Redesigning a 70-residue minibinder against RNA 3'-terminal-phosphate cyclase

The target was the bacterial RNA 3'-terminal-phosphate cyclase (ATP), an enzyme that uses ATP to convert the 3'-phosphate end of RNA into a cyclic phosphate. The sequence used may be only one domain of it.

Target sequence: MIEINGREGEGGGQIVRSSLALAAVTGQPVRITNIRGGRKKPGLLRQHLAGVRAIQQVCSGEVSGDQLGSCELTLVPGELSGGDYRFEVGSAGSAILVAQTILPVLLHADAPSTITIGGGTHASWAPPFDFSCVATCRCWLV

Starting binder sequence: QKLIKKFKKLMKSASKEIRNKKLSEEDVIKIMVKLQVEVEDMVKKKGEESIFLIIFFESFLFRIVKKILQ

In silico complex, binder last:
């Protein structure tokens, strides 16, 4: 199991997203500790949880510590598979972060994927942006 | 143009570090996590096209990681 210190660098959400994505792509189990440990409000926020759950689904993984305020998170990846994924998140900003987290990962899956991410009550019904590289991965955002 | 050049420099530096050391899979992953964070920071400083560039660079980085670990 790979041990990642979540306080390294800026100690922010970037290292959490990067660690989960690399674990999913490589199949290596990861434990992240000291999540956002230097921040005024440490641990996982809602936006981070959205990304954690998205990664869990696309890699068929097992997650522990996936709760608000948790400073430790473990992902044991399963099989990274292409498929039709739908996520509902609380904001357009969270939708973008989820897309940023899972799209590079799904480009390495064994099959094409269709991704629908709903963000915010009103923004979730409109395509928030057109992703010009969709032709290679068949991804689209709502 | 500058972003692609900067990205290539970062990848070359990381590859040199890995090649010059007998690294475990854990150490390789840790280096790549740091590199991914650096790439994201680099792209975000360049403005609004950043999400597509981040996805592109990270996907390329993942391809290299998988080759190294095989």
């Amino acid at each position: 199991m790979i041990e990642i210190n979540g306080r390294e660098g800026e100690g922010g959400g970037q290292i959490v997203r990067s660690s989960l994505a690399l674990a999913a792509v490589t199949g290596q189990p990861v434990r992240i500790t000291n999540i956002r440990g230097g921040r005024k409000k440490p641990g996982l926020l809602r936006q981070h949880l959205a990304g954690v759950r998205a990664i869990q689904q696309v890699c068929s993984g097992e997650v522990s510590g996936d709760q608000l305020g948790s400073c430790e998170l473990t992902l044991v990846p399963g099989e990274l598979s292409g498929g039709d994924y739908r996520f509902e998140v609380g904001s357009a900003g969270s939708a973008i972060l989820v897309a940023q987290t899972i799209l590079p990962v799904l480009l390495h899956a064994d099959a094409p994927s269709t991704i629908t991410i709903g963000g915010g009550t009103h923004a979730s019904w409109a395509p928030p942006f057109d992703f010009s590289c969709v032709a290679t991965c068949r991804c689209w955002l709502v | 143009q500058k972003l692609i050049k900067k990205f290539k420099k970062l990848m070359k530096s990381a590859s040199k570090e890995i090649r010059n050391k007998k690294l475990s899979e854990e150490d390789v992953i840790k280096i790549m996590v740091k590199l991914q964070v650096e790439v994201e920071d680099m792209v975000k400083k360049k403005g609004e096209e950043s999400i597509f560039l981040i996805i592109f660079f990270e996907s390329f980085l993942f391809r290299i990681v998988k080759k190294i670990l095989q």

The structures and binding effects below all come from computation; nothing here was measured in a laboratory.

The site on the target was formed mainly by two helical stretches. One ran from Gln14 to Thr26 and mixed polar residues (Gln14, Arg17, Ser18) with greasy ones (Leu22, Val25). The other, from Ile96 to His108, offered Gln100, Leu103, Pro104 and Val105. A strand carrying Ile2 and Ile4 lay at one edge.

The binder met this surface with its second and third helices. In the starting model, Phe62 of the binder sat among target residues Ala21, Leu22, Val25, Pro104, Val105 and His108, while binder Glu40 paired with target Arg17. Each variant below was built on the working design, meaning the best one so far.

1. In comparison to the working design, here the starting binder, the variant carrying Ile31Phe + Gln36Tyr + Ile51Phe + Phe62Leu showed a predicted gain in affinity for the target. All four substitutions were carried forward. Ile51 had packed on target Ile96 alone; Phe51 also reached Ala99, Gln100 and Leu103. Tyr36 kept the contact with Ser18 and added Ala21. Leu62 held every contact of the old Phe62 except Ala21, and residue 31 had no lasting contact either way. The broader aromatic surface at 51 probably helped, but the four changes were not separated.

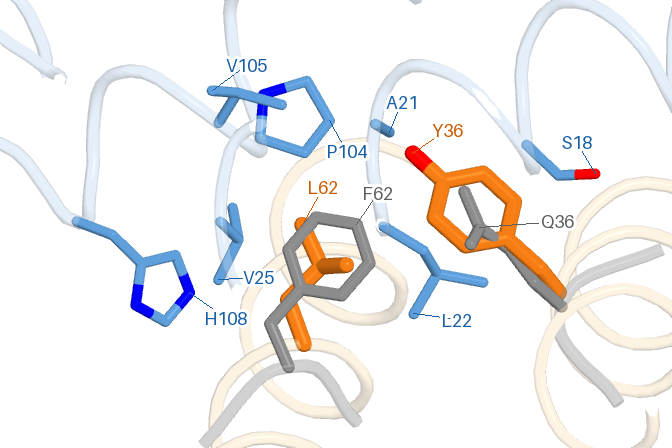
Close-up of Phe62Leu and Gln36Tyr near target residues Ser18, Ala21, Leu22, Val25, Pro104, Val105 and His108, with the old side chains gray, the new ones orange and the target's residues blue. Throughout, dashed lines are the polar contacts of just the one model drawn; the description keeps to bonds found in a majority of the models.

2. When the working design was edited by Glu26Arg + Phe52Met + Phe56Tyr, it was predicted to bind the target less strongly, so it was kept without them. Glu26 had packed on target Ile2, whereas Arg26 only grazed Glu3. Met52 exchanged a contact with Phe131 for one with Val134. Tyr56 kept Leu141 but lost Leu107. Elsewhere, binder Lys34 lost its salt bridge with target Glu8. The thinner contacts at 26 and 56 may have contributed, though no single substitution can be blamed.

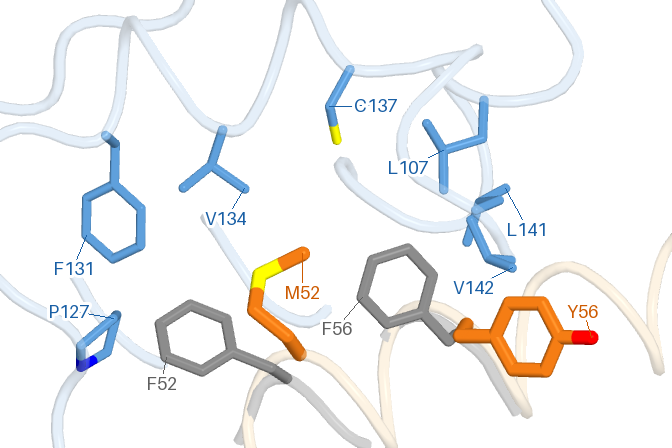
Close-up of Phe56Tyr and Phe52Met, with target residues Leu107, Pro127, Phe131, Val134, Cys137, Leu141 and Val142.

3. The model suggested that Glu40Met + Phe56Tyr left affinity for the target lower than before, and the working design stood. Glu40 had made a salt bridge with target Arg17 and a hydrogen bond to Gln14. Met40 still packed on Gln14 but, being uncharged, could not pair with the arginine. Tyr56 lost the contacts Phe56 had made with Leu107 and Leu141. Loss of the charge pair is a likely part of the explanation, with the change at 56 clouding the comparison.

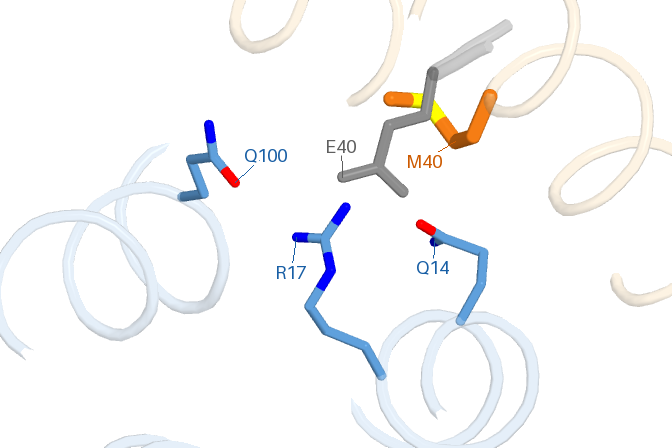
Close-up of Glu40Met beside target residues Gln14, Arg17 and Gln100.

4. After Met32Val + Phe51Thr, the variant was expected to show a large loss in affinity relative to the working design. Neither substitution was kept. Val32 still packed on target Leu22, as Met32 had. At 51 the difference was greater: Phe51 had covered Ile96, Ala99, Gln100 and Leu103, and Thr51 touched only Gln100. Threonine is smaller and more polar, so it probably left this greasy patch poorly covered.

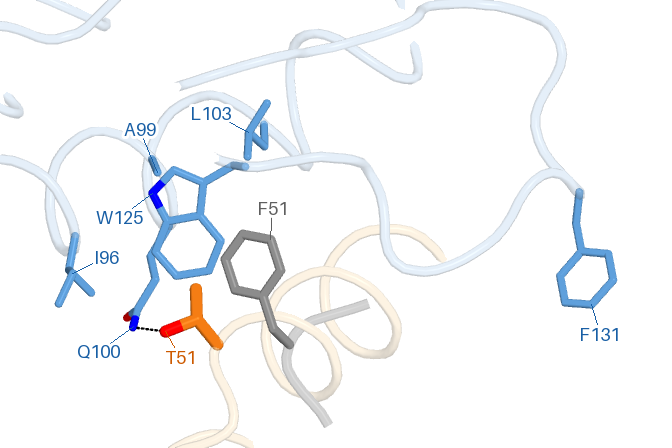
Close-up of Phe51Thr near target residues Ile96, Ala99, Gln100, Leu103, Trp125 and Phe131.

5. In comparison to the working design, the variant carrying Ile54Val + Leu62Ala showed a large predicted loss of affinity for the target, and it was set aside. Residue 54 just brushed target Gln100 before and after. Leu62 had packed on Leu22, Val25, Pro104, Val105 and His108; Ala62 retained only Val25 and His108. The short alanine side chain probably left much of this pocket unfilled, although the pair was not split to test that.

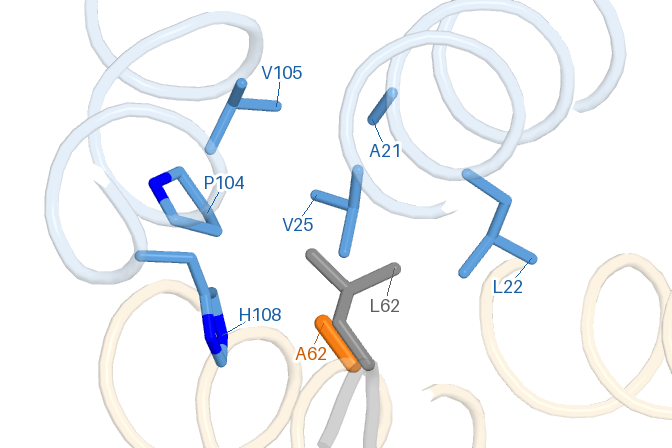
Close-up of Leu62Ala among target residues Ala21, Leu22, Val25, Pro104, Val105 and His108.

6. When the working design was edited by Ile29Phe + Ile54Leu, it was predicted to bind the target more strongly, and both substitutions were carried forward. Ile29 had packed on target Ile2 and Gln28. Phe29 kept both and added Ile4, Leu22, Ala23 and Val30. Leu54 made a firmer contact with Gln100 than Ile54 had. These gains came despite the loss of the Lys34 salt bridge with target Glu8. The larger nonpolar ring at 29 plausibly suited the greasy edge of the site, with an undetermined share due to Leu54.

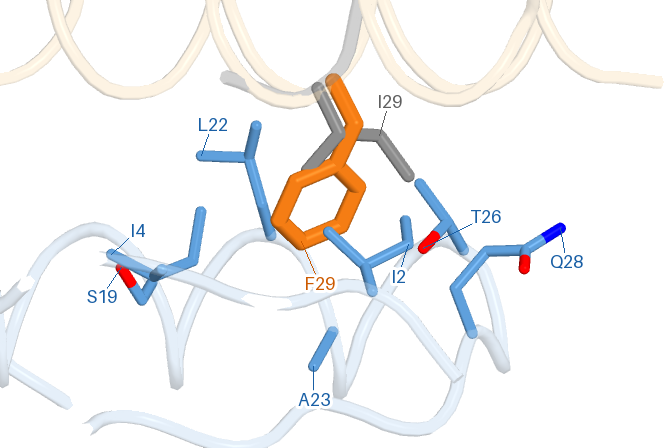
Close-up of Ile29Phe with target residues Ile2, Ile4, Ser19, Leu22, Ala23, Thr26 and Gln28.

7. The model suggested that Glu40Lys + Ile55Val left affinity for the target much lower than before. The working design therefore kept Glu40 and Ile55. Glu40 had formed a salt bridge with target Arg17 and a hydrogen bond to Gln100. Lys40 still packed on Gln14 but set a positive charge close to that arginine. Val55 kept Leu103 and Pro104 while losing Gln100. Repulsion between like charges is the likeliest contributor, but the shorter side chain at 55 may also have mattered.

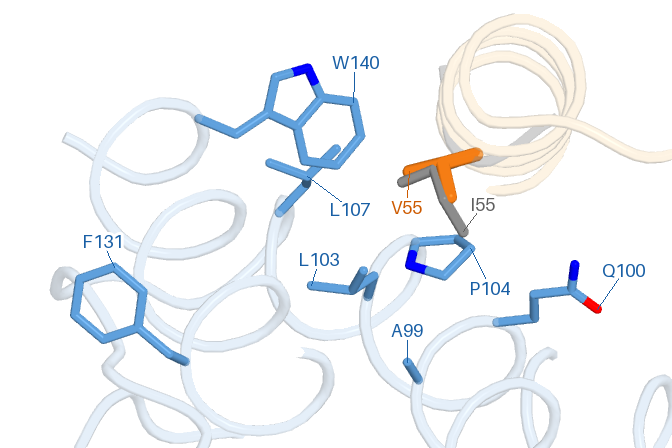
Close-up of Ile55Val near target residues Ala99, Gln100, Leu103, Pro104, Leu107, Phe131 and Trp140.

8. After Glu40Lys + Phe52Arg, the variant was expected to show a large loss in affinity relative to the working design, which remained as it was. Before the change, Glu40 paired with target Arg17 and Phe52 had no lasting contact. Afterward the model gave no dependable placement of the binder, so no new contacts can be described. Replacing an acid with a base opposite Arg17 is an unfavorable exchange of charge and may have contributed, as may the added arginine at 52.

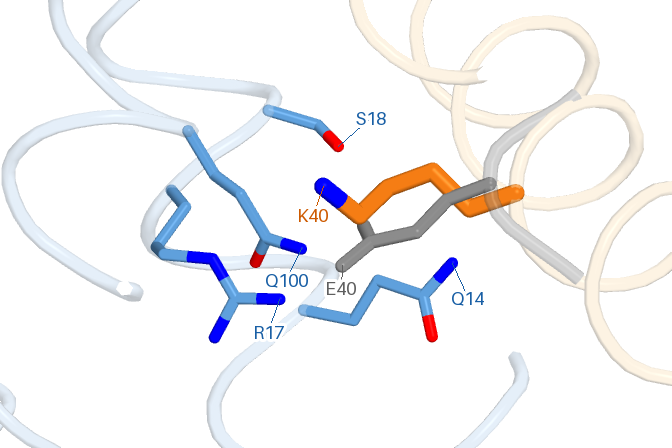
Close-up of Glu40Lys beside target residues Gln14, Arg17, Ser18 and Gln100.

9. In comparison to the working design, the variant carrying Gln1Asn + Leu53Ile showed no predicted change in affinity for the target, to within a small margin. The substitutions were not adopted. Residue 1, in the loop at the start of the chain, and residue 53, on the third helix, had no lasting target contact before or after. Both exchanges were also between similar side chains, which probably explains the small effect. Binder Lys44 did drift close to target Arg17, a pairing of like charges.

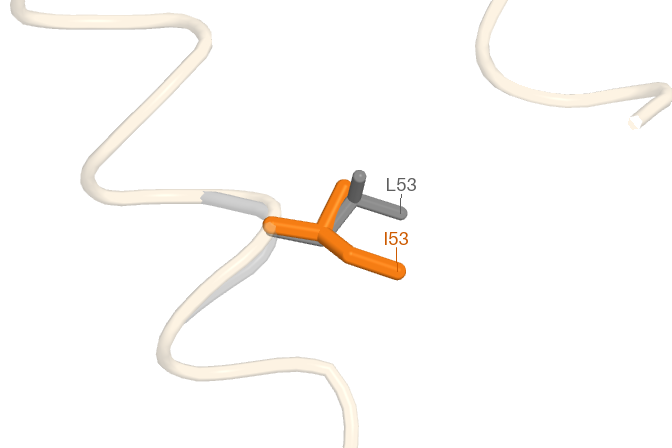
Close-up of Leu53Ile, with no target residue close enough to be drawn.

10. When the working design was edited by Val37Tyr + Gly47Ile + Ile55Phe + Phe56Trp, it was predicted to bind the target far less strongly, and none of the four was kept. Val37 had packed on target Gln14, Ile55 on Gln100, Leu103 and Pro104, and Phe56 on Val134; Gly47 sat in a loop away from the target. The new model did not place the binder reliably. Three bulkier side chains at contact positions may have been hard to accommodate, but the contacts cannot show which mattered.

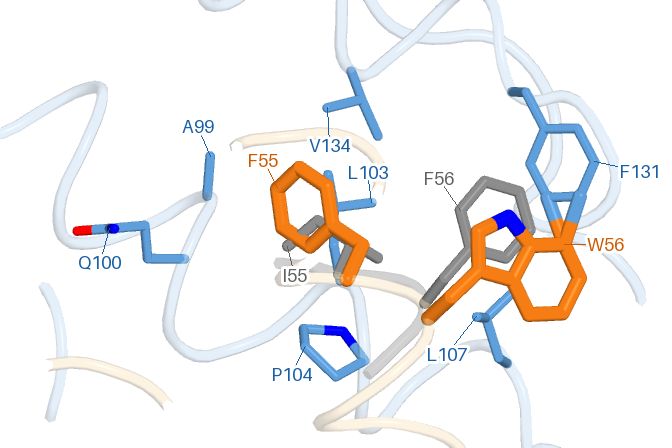
Close-up of Ile55Phe and Phe56Trp with target residues Ala99, Gln100, Leu103, Pro104, Leu107, Phe131 and Val134.

11. The model suggested that Val37Ile + Val65Ala left affinity for the target higher than before, and both substitutions entered the working design. Val37 had packed on target Gln14; Ile37 added Ile15. Val65 had packed on Leu22 and Thr26, and Ala65 merely skimmed them. Nearby, Met32 and Val33 of the binder regained contact with Leu22. The slightly larger nonpolar side chain at 37 may have helped, while any benefit from trimming 65 remains unresolved.

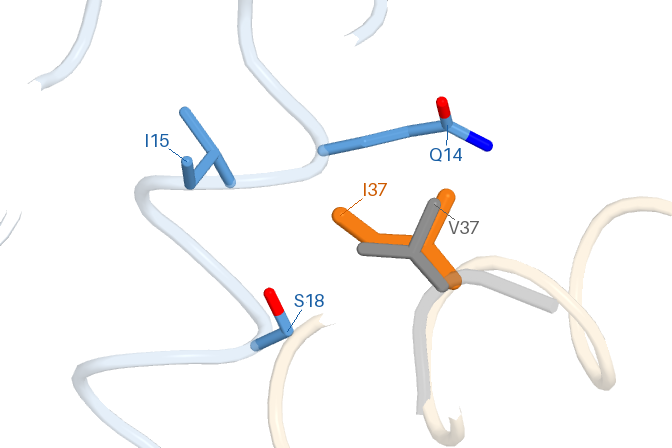
Close-up of Val37Ile near target residues Gln14, Ile15 and Ser18.

12. After Phe29Ser + Arg63Ile, the variant was expected to show a large loss in affinity relative to the working design, so neither was taken up. Phe29 had packed on seven target residues: Ile2, Ile4, Ser19, Leu22, Ala23, Gln28 and Val30. Ser29 kept only Ile2 and gained a hydrogen bond to Gln28. Ile63 kept His108 but lost Leu141. A small polar serine probably could not replace the nonpolar surface of phenylalanine, though Arg63Ile may have added to the loss.

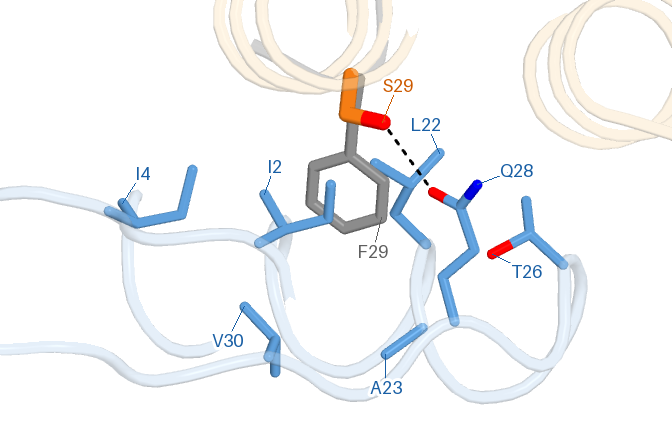
Close-up of Phe29Ser with target residues Ile2, Ile4, Leu22, Ala23, Thr26, Gln28 and Val30.

13. In comparison to the working design, the variant carrying Glu40Arg + Lys66Glu showed a predicted loss of affinity for the target, and the earlier residues stayed. Arg40 kept a hydrogen bond to target Gln14 and packed on Arg17, but the salt bridge gave way to two like charges side by side. The hydrogen bond to Gln100 was lost as well. Glu66 still packed on Val25, as Lys66 had. The charge clash at 40 offers a plausible reason, without excluding an effect of the reversed charge at 66.

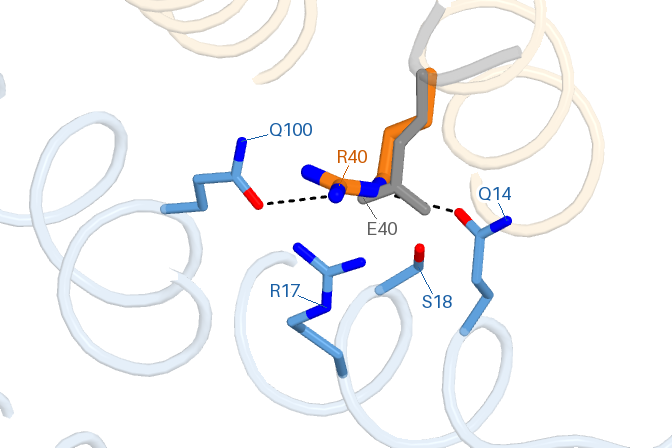
Close-up of Glu40Arg beside target residues Gln14, Arg17, Ser18 and Gln100.

14. When the working design was edited by Lys30Arg + Phe60Met, it was predicted to bind the target about as strongly, and it was left unchanged. Lys30 had only grazed target Glu3 and Ile4, whereas the Arg30 side chain formed a hydrogen bond to the backbone of Glu3. Phe60 had packed on Trp140, and Met60 had no lasting contact. A polar gain and a nonpolar loss may have offset each other.

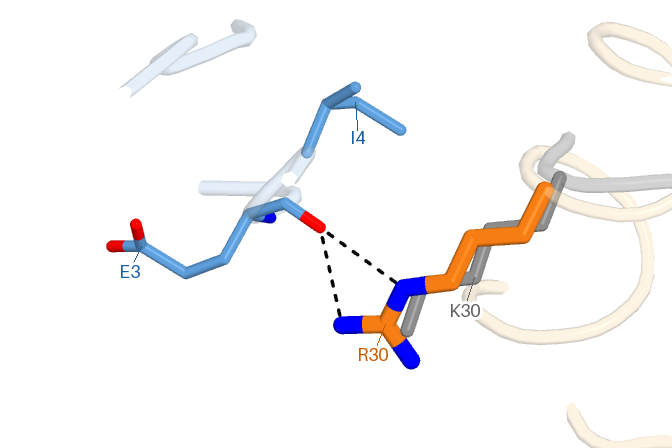
Close-up of Lys30Arg near target residues Glu3 and Ile4.

15. The model suggested that Leu62Lys + Arg63Ile left affinity for the target much lower than before, and both were dropped. Leu62 had packed on target Ala21, Leu22, Val25, Pro104, Val105 and His108. Lys62 still touched four of these but lost Leu22 and Val105. Ile63 kept His108 and gave up Leu141. Placing a charged group in a largely greasy pocket is the probable weakness, with the share due to Arg63Ile unknown.

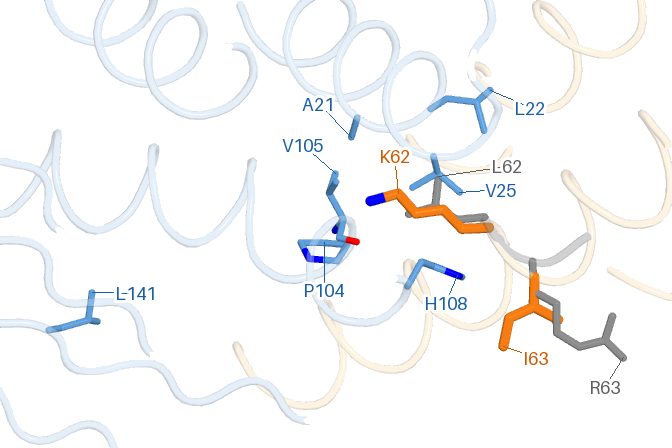
Close-up of Leu62Lys and Arg63Ile among target residues Ala21, Leu22, Val25, Pro104, Val105, His108 and Leu141.

16. After Lys2Pro + Glu25Lys + Arg63Gln, the variant was expected to show a gain in affinity over the working design, and all three were carried forward. Residue 2, on the first helix, had no lasting target contact in either form. Residue 25 skimmed target Ile2 and Gln28 throughout. Gln63 kept Arg63's contact with His108 but not the one with Leu141. Binder Lys44 and Glu58 each gained a hydrogen bond to Gln100, while Ser59 and Gln70 each lost one to the target's backbone. These mixed contacts do not clearly explain the gain.

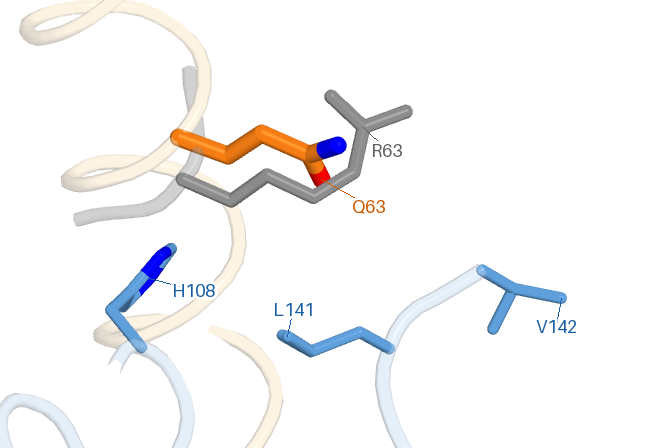
Close-up of Arg63Gln with target residues His108, Leu141 and Val142.

17. In comparison to the working design, the variant carrying Phe29Tyr + Glu58Ser + Leu62Phe + Ala65Gln showed a large predicted loss of affinity for the target, and it was rejected. Tyr29 kept most of Phe29's packing and added hydrogen bonds to the backbone of Ser19 and Ala23. Phe62, however, touched only His108, where Leu62 had reached six residues. Ser58 lost Glu58's hydrogen bond to Gln100, and Gln65 packed on Thr26. The whole binder shifted on the target, so the loss cannot be pinned on one side chain.

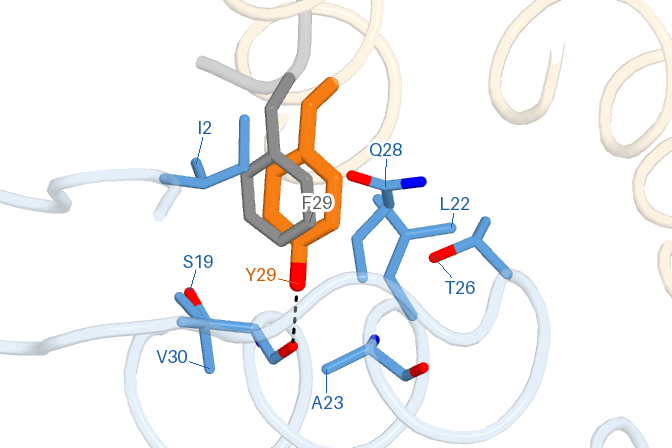
Close-up of Phe29Tyr near target residues Ile2, Ser19, Leu22, Ala23, Thr26, Gln28 and Val30.

18. When the working design was edited by Ile37Asn + Lys66Tyr, it was predicted to bind the target about as strongly as before. The substitutions were not adopted. Ile37 had packed on target Gln14 and Ile15. Asn37 kept Gln14, lost Ile15, and gained a side-chain hydrogen bond to Ser18 and a backbone one to Gln14. Tyr66 packed on Val25, just as Lys66 had. The new polar contacts may have made up for the lost nonpolar one.

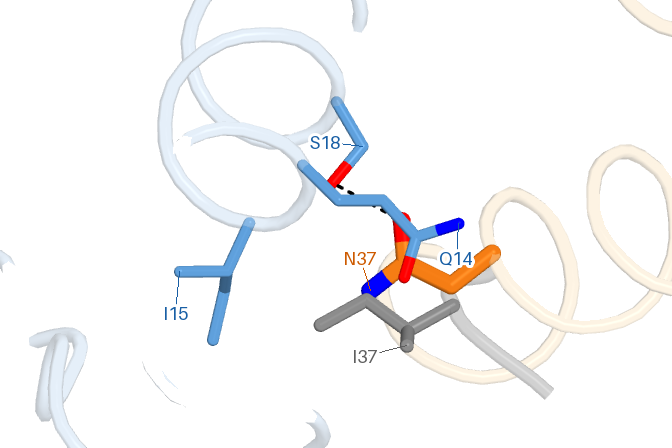
Close-up of Ile37Asn beside target residues Gln14, Ile15 and Ser18.

19. The model suggested that Leu62Phe + Lys66Leu left affinity for the target lower than before, and the working design was retained. Phe62 packed on the same six target residues as Leu62. Leu66 kept Val25 and added Thr26 and His108. Elsewhere, Val33 lost Leu22, Tyr36 lost Ala21 and Glu40 lost its packing on Gln14. The direct contacts at the two edited positions do not explain the loss, which may reflect those small changes on the second helix.

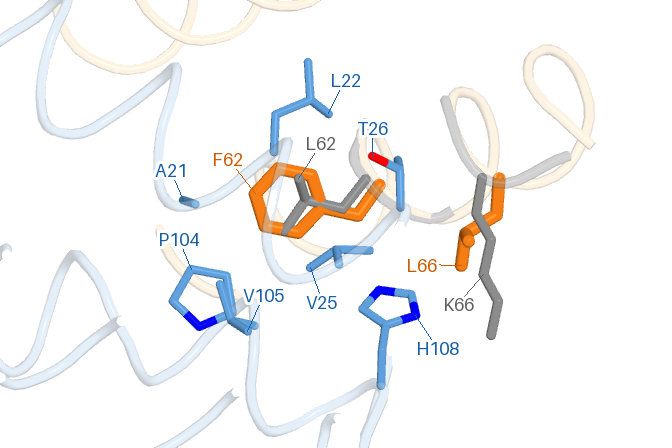
Close-up of Leu62Phe and Lys66Leu with target residues Ala21, Leu22, Val25, Thr26, Pro104, Val105 and His108.

The overall best was the working design as it stood after Lys2Pro + Glu25Lys + Arg63Gln. It carried eleven substitutions relative to the start and was predicted to bind far more strongly.

Final binder sequence: QPLIKKFKKLMKSASKEIRNKKLSKEDVFKFMVKLYIEVEDMVKKKGEESFFLLIFFESFLLQIAKKILQ

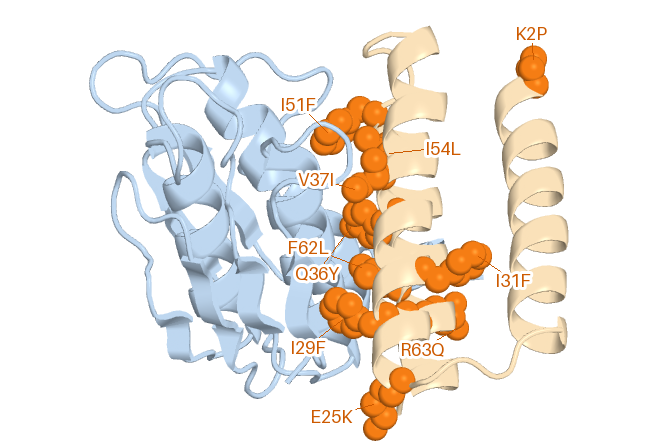
The whole final complex, with the target pale blue, the binder pale orange and the side chains that differ from the start shown as orange spheres.

Taken together, the predictions favored a binder whose second and third helices cover the target's greasy surfaces while holding a negative charge against Arg17. Most variants combined several substitutions, so these lessons are tendencies rather than isolated effects.

At binder position 29, a large nonpolar aromatic residue looked best: phenylalanine covered the surface from Ile2 to Val30, and the variants with serine or tyrosine fell far behind. Position 51 also favored phenylalanine, against Ile96, Ala99, Gln100 and Leu103. Position 62 called for a medium-sized nonpolar residue. Leucine served there, alanine and lysine came with large losses, and the variants that restored phenylalanine also lost ground. Isoleucine at 55 and leucine at 54 were the choices retained beside Gln100.

Position 40 favored glutamate, which can pair with Arg17. Methionine, lysine and arginine all appeared in weaker variants, so a neutral or positive side chain is best avoided there. Position 37 was more forgiving: isoleucine was retained, and asparagine appeared in a variant of about equal predicted strength. Phenylalanine at 56 was worth keeping, since tyrosine and tryptophan appeared only in weaker combinations, though never alone.

The main things to avoid, then, are positive charge facing Arg17, small or charged side chains in the pocket around Leu22, Val25 and Pro104, and polar replacements where a broad nonpolar side chain covers the surface.